The target is the HTH arsR-type domain of YdfF, an uncharacterized transcriptional regulator from Bacillus subtilis.

Target sequence: MNPNIAKISSLLSDPSRSSILLSLMDGRIHPAGELAYLANIKPQTASFHLNKLLEAKLISVEKHGRHRYYRLADSDAANVIEQLLHIAPKAK

Starting nanobody, numbered sequentially along the chain: EVQLLESGGGEVQPGGSLRLSCAASGFTIGRSYMSWYRQAPGKQREWVSTISFAGNTNYAESVKGRFTISRDNAKNTLYLQMSSLRAEDTAVYYCAKAKRYLLPGYDDEDEYDYWGQGTLVTVKP

Here is the predicted structure of the unmutated complex.
Amino acid sequence: MNPNIAKISSLLSDPSRSSILLSLMDGRIHPAGELAYLANIKPQTASFHLNKLLEAKLISVEKHGRHRYYRLADSDAANVIEQLLHIAPKAK
Amino acid sequence: EVQLLESGGGEVQPGGSLRLSCAASGFTIGRSYMSWYRQAPGKQREWVSTISFAGNTNYAESVKGRFTISRDNAKNTLYLQMSSLRAEDTAVYYCAKAKRYLLPGYDDEDEYDYWGQGTLVTVKP
């Protein structure tokens, strides 16, 4: 039985989710509102995407008071994004 | 406050070895893109090596096979192990923290927002 890479691949195909993941590559924690702003999407849409990324364990969340902050789950998640950046079509 | 403090520079004979350290504070080095740069007297600062968030390493052609970038996440410290040193390696070595992820373009200084003050490496003639 092969690992379900199709599930991960389908999550990465969404332009908004990929933009969120790229924003998290700075290694810092980010609140949902900032990620929404950077991805140019509404806060409710960002929450939907973050929940999907959380379910797939590509990102993690930590609570700080009443606020939720997001980051890439680990170096394996970061490596997936890095390898995609290497093979993705270049702007030039 | 982000701070980077290089150490480990000194004088060494040709063919010798040195290990540079860069102690980081104010951020997590193991989740950052970190680079070493160097500047010889009268020359432009040049990229030496990068370690990515994922731990992938890249090197300038002039140092490939002789230098090894690494990090110790528990000590929040970046390293540059230098071996087979040559006179042309004489420079002030800087560590730098990238603003965000780096695509090929590790040598673009505008992509780095924090720099250390540098540590001098002198390879004797």

All structures and effects here are computed rather than measured, and come from comparing predicted interfaces.

The first round makes the replacements F53W+R100G. In the nanobody's CDR2, F53 lies against target G27, L72 and A78, while R100 in CDR3 only grazes target D26. Predicted binding is essentially unchanged, so the starting design remains the running best. W53 keeps the same partners, reaches target M25 and hydrogen-bonds through its backbone to target E82. The site seems to accommodate a larger ring, though the two replacements could offset each other.

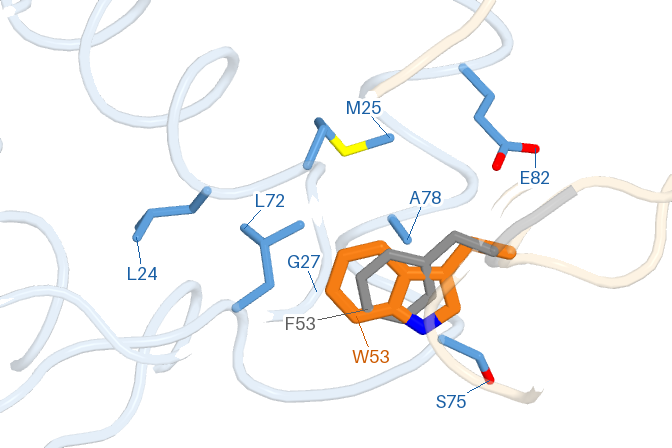
F53W near target M25, G27, L72, A78 and E82, with the old side chain gray, the new one orange and target residues blue. In every panel, a dashed line is a polar contact in that particular model; the text goes by what most predictions agree on, which may be fewer bonds.

Next comes Y33A+R100G, which trims a CDR1 tyrosine with no consistent target contact along with the arginine beside target D26. The pair ranks lower, and the nanobody can no longer be placed reliably. Since R100G is tolerated alongside F53W, suspicion falls on the missing ring at position 33, though neither replacement is tested alone.

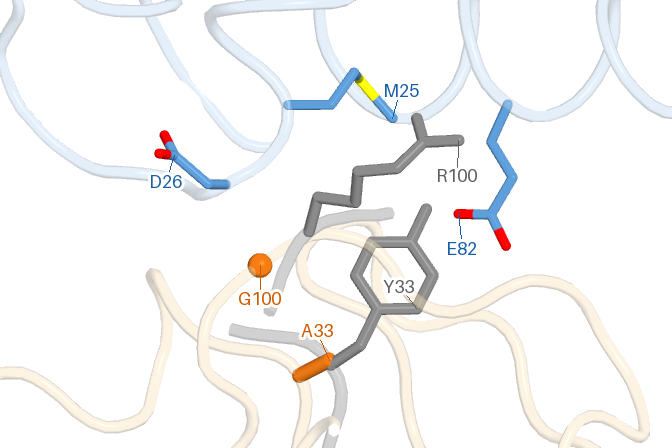
Y33A+R100G, shown with target M25, D26 and E82.

Y33K+F53W puts lysine in place of that tyrosine and enlarges the ring resting on target G27, L72 and A78. Predicted binding is reduced, again without a dependable binding mode. Position 33 is the common thread with the previous round, so its ring may help shape the binding surface even without a firm contact.

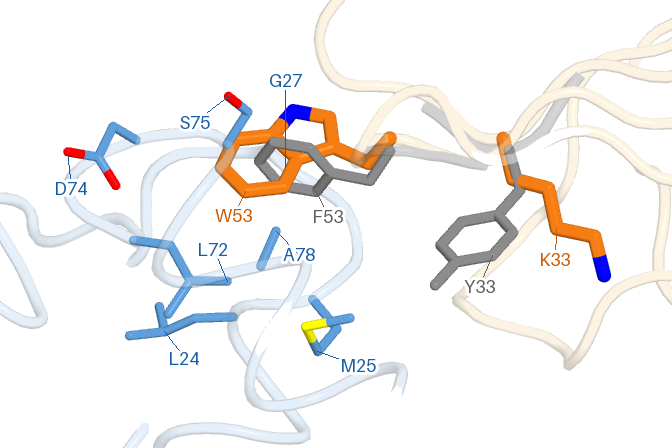
Y33K+F53W, with target M25, G27, L72 and A78 among the residues drawn.

R100Y, on its own, swaps the arginine skimming target D26 for an aromatic residue. The result is a predicted loss. The placement is too uncertain for contacts to explain it, but a bulky, rigid ring may suit this stretch of CDR3 less than flexible arginine or glycine.

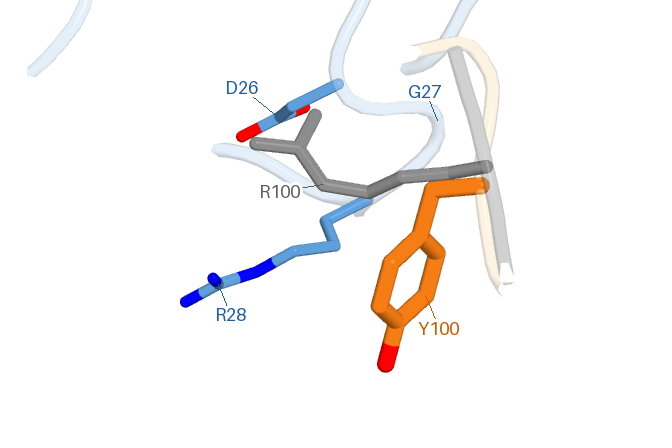
R100Y near target D26, G27 and R28, with the old binder laid onto the new pose.

Back in CDR2, A54G removes the methyl group of an alanine that touches A78 and N79 on a target helix. Predicted binding is greatly improved, and this variant becomes the running best. The backbone of G54 now hydrogen-bonds to target E82. Most likely the methyl holds the loop off the helix, whereas the smaller, more flexible glycine lets the main chain approach the carboxylate.

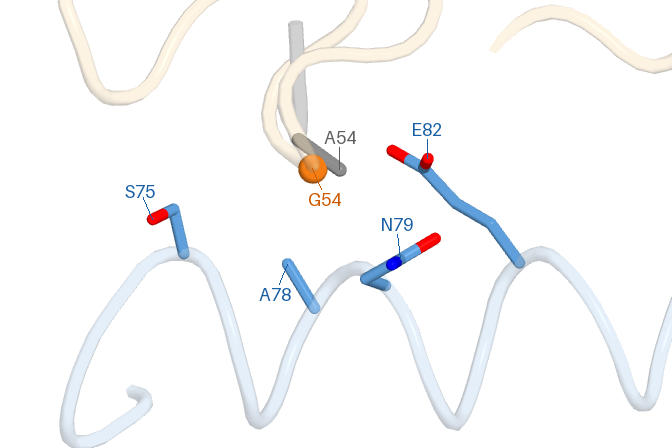
A54G beside target S75, A78, N79 and E82.

With G54 carried forward, Y101K replaces a CDR3 ring that sits on target M25 and L85. The ranking holds about level, and tyrosine stays. K101 keeps M25 but lets go of L85, while nanobody L103 picks up target E82. The hydrocarbon stem of lysine can presumably do part of the ring's job.

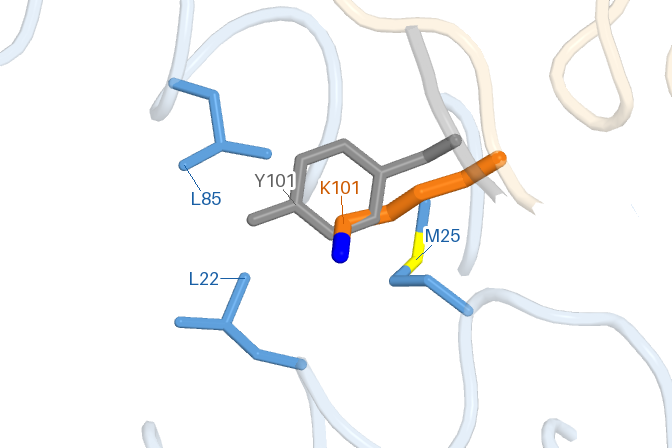
Y101K with target L22, M25 and L85.

D107Y+D110S removes two CDR3 aspartates, neither in lasting contact with the target. There is a slight predicted gain, and both replacements join the running best. The new residues also stay clear of the target, but nanobody Y101 now reaches target L22. The effect looks indirect, perhaps through loop shape or reduced negative charge, and cannot be assigned to either replacement.

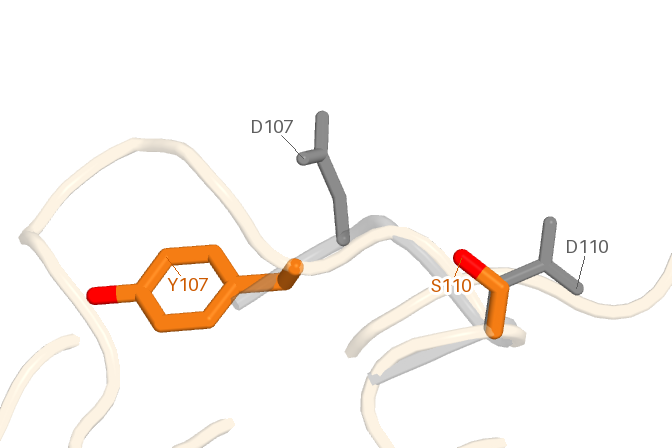
D107Y+D110S, with the old binder laid onto the new pose and no target residue near enough to draw.

E111Y changes another acidic CDR3 residue that stands off the target. Predicted binding hardly moves, and glutamate is retained. The tyrosine finds no partner either, which suggests that simply removing negative charge from this loop is not enough.

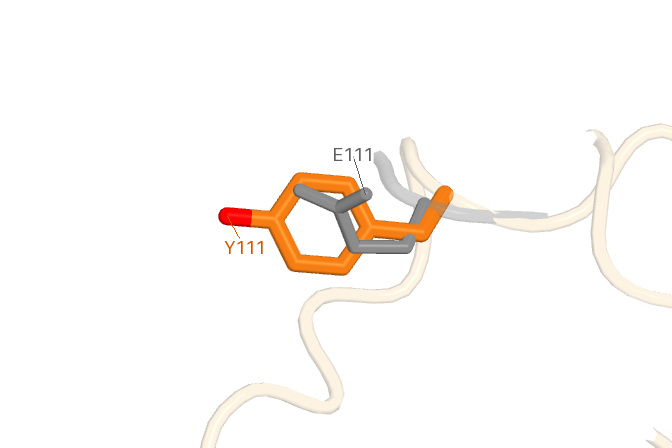
E111Y, with no target residue in drawing range.

Y101W enlarges the ring that now covers target L22, M25 and L85. This is predicted to diminish binding. Tryptophan touches the same residues, but its surroundings rearrange: nanobody L103 leaves target L85, R31 leaves target G27, and F53 loses a backbone hydrogen bond it has acquired to target E82. New contacts from nanobody N56 to target Q83 and from R100 to target D26 apparently do not compensate. The extra bulk probably nudges the loops out of their fit.

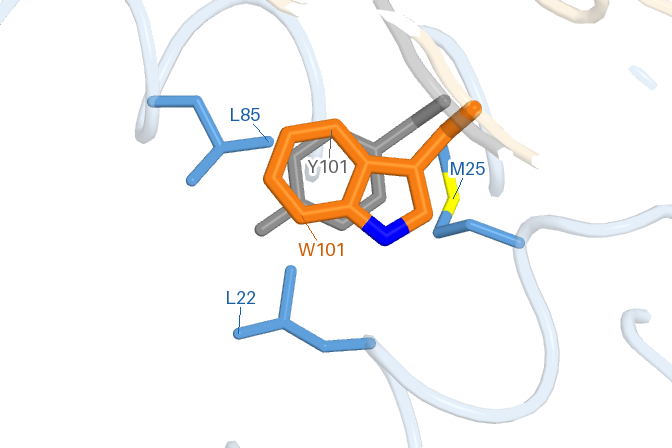
Y101W against target L22, M25 and L85.

Y33H returns to CDR1, where the tyrosine in the running best has come to rest on target E82 and hydrogen-bond to it. The variant ranks slightly higher and is carried forward. H33 bonds instead to the backbone of target M25, while nanobody N56 gains target Q83 and Y101 trades target L22 for E82. The contact of R31 with target G27 and the backbone bond from F53 to E82 disappear. Unlike alanine or lysine, histidine preserves a flat ring, and its smaller size may let neighbors settle around E82.

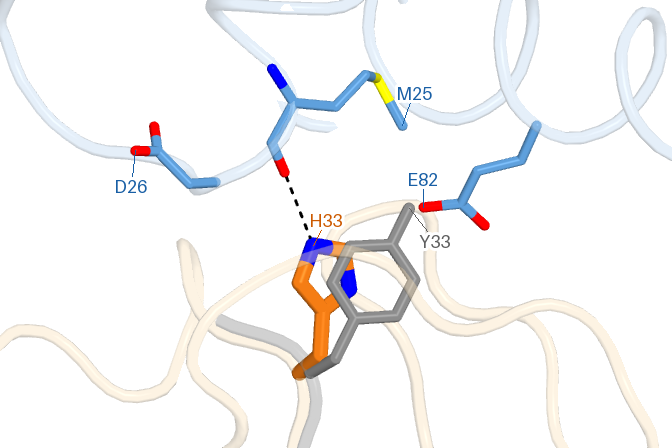
Y33H with target M25, D26 and E82.

R31Q alters a CDR1 arginine that lies against target R71, despite their like charges, and hydrogen-bonds to the backbone of target L72 and A73. The predicted loss is large. Glutamine forms a hydrogen bond to R71 but gives up both the packing and the backbone bonds. Arginine's reach and flat guanidinium group seem to be worth much more than relief from any repulsion.

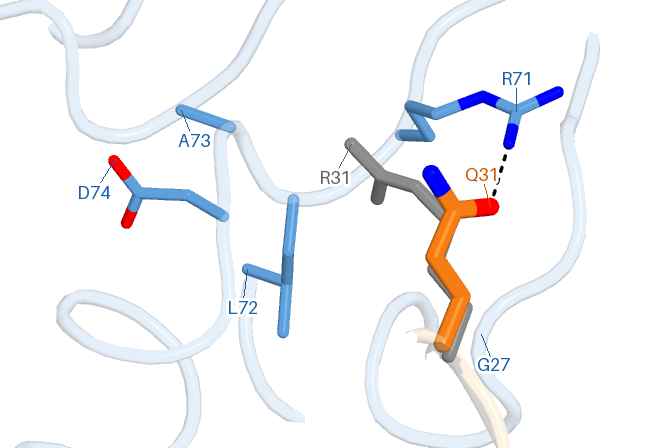
R31Q near target R71, L72 and A73.

E111Y comes up again, now with H33 present and the glutamate still away from the interface. This time predicted binding is reduced. Y111 engages nothing directly, but nanobody Y101 and P104 pick up target H86, while L103 loses target L85 and R31 loses its bond to target A73. A shift of CDR3 is plausible, and the effect of a replacement evidently depends on its background.

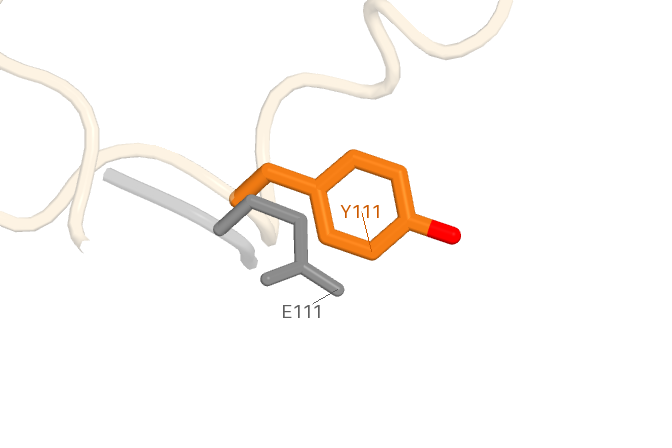
E111Y in the H33 background, with no target residue close enough to show.

R31I+S52N changes both the arginine contacting target R71, L72 and A73 and a CDR2 serine that hydrogen-bonds to target E82. The pair ranks far lower, and no trustworthy arrangement of the complex emerges. Isoleucine lacks arginine's length and side-chain donors, which fits the R31Q result, but asparagine could also crowd E82, so the blame cannot be divided.

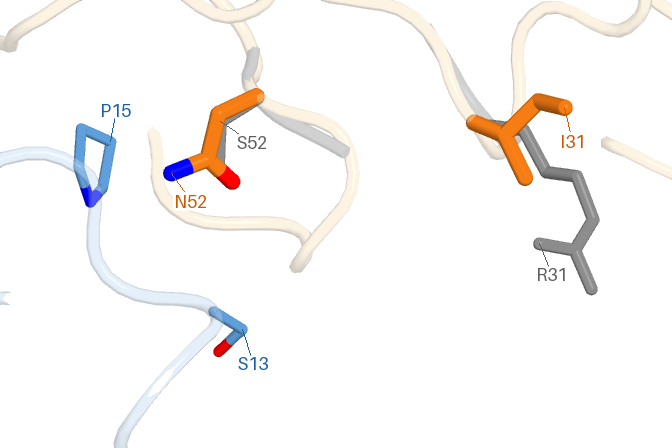
R31I+S52N with target S13 and P15, the old binder laid onto the new pose.

F53Y adds a hydroxyl to the ring nestled among target G27, L72, D74, S75 and A78. Predicted binding stays about the same, and phenylalanine is kept. Tyrosine covers the same residues, although nanobody R31 loses its bonds to the backbone of target L72 and A73. Those bonds alone are therefore unlikely to explain the arginine's value, and its packing against target R71 may matter as well.

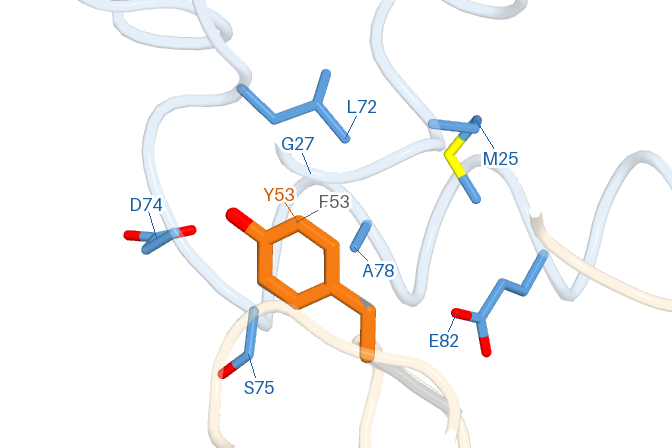
F53Y among target G27, L72, D74, S75 and A78.

The best design overall carries Y33H+A54G+D107Y+D110S. It ranks far higher than the start, and its interface is predicted with moderate confidence.

Final sequence: EVQLLESGGGEVQPGGSLRLSCAASGFTIGRSHMSWYRQAPGKQREWVSTISFGGNTNYAESVKGRFTISRDNAKNTLYLQMSSLRAEDTAVYYCAKAKRYLLPGYYDESEYDYWGQGTLVTVKP

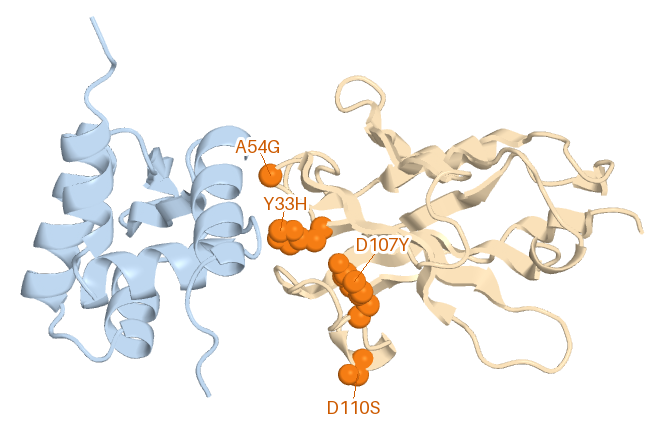
The whole final complex, with the target pale blue, the binder pale orange and side chains that differ from the start as orange spheres.

The predictions favor a binder whose CDR2 fits closely against the target helix bearing A78, N79 and E82. Glycine at binder position 54 gives the clearest predicted gain, its backbone joining the polar side chains of S52 and N56 in hydrogen-bonding to target E82. Position 53 suits an aromatic ring over target G27, L72 and A78, with no evident advantage beyond phenylalanine. In CDR1, the preference is for arginine at 31, even beside target R71, and a compact polar ring at 33, where histidine reaches the backbone of target M25. In CDR3, Y101 and L103 cover the hydrophobic surface around target M25 and L85, and replacing the aspartates at 107 and 110 together is modestly favored. The predictions argue against alanine at 54, a shorter side chain at 31, tyrosine at 100 or 111, tryptophan at 101 and, less certainly, losing the ring at 33.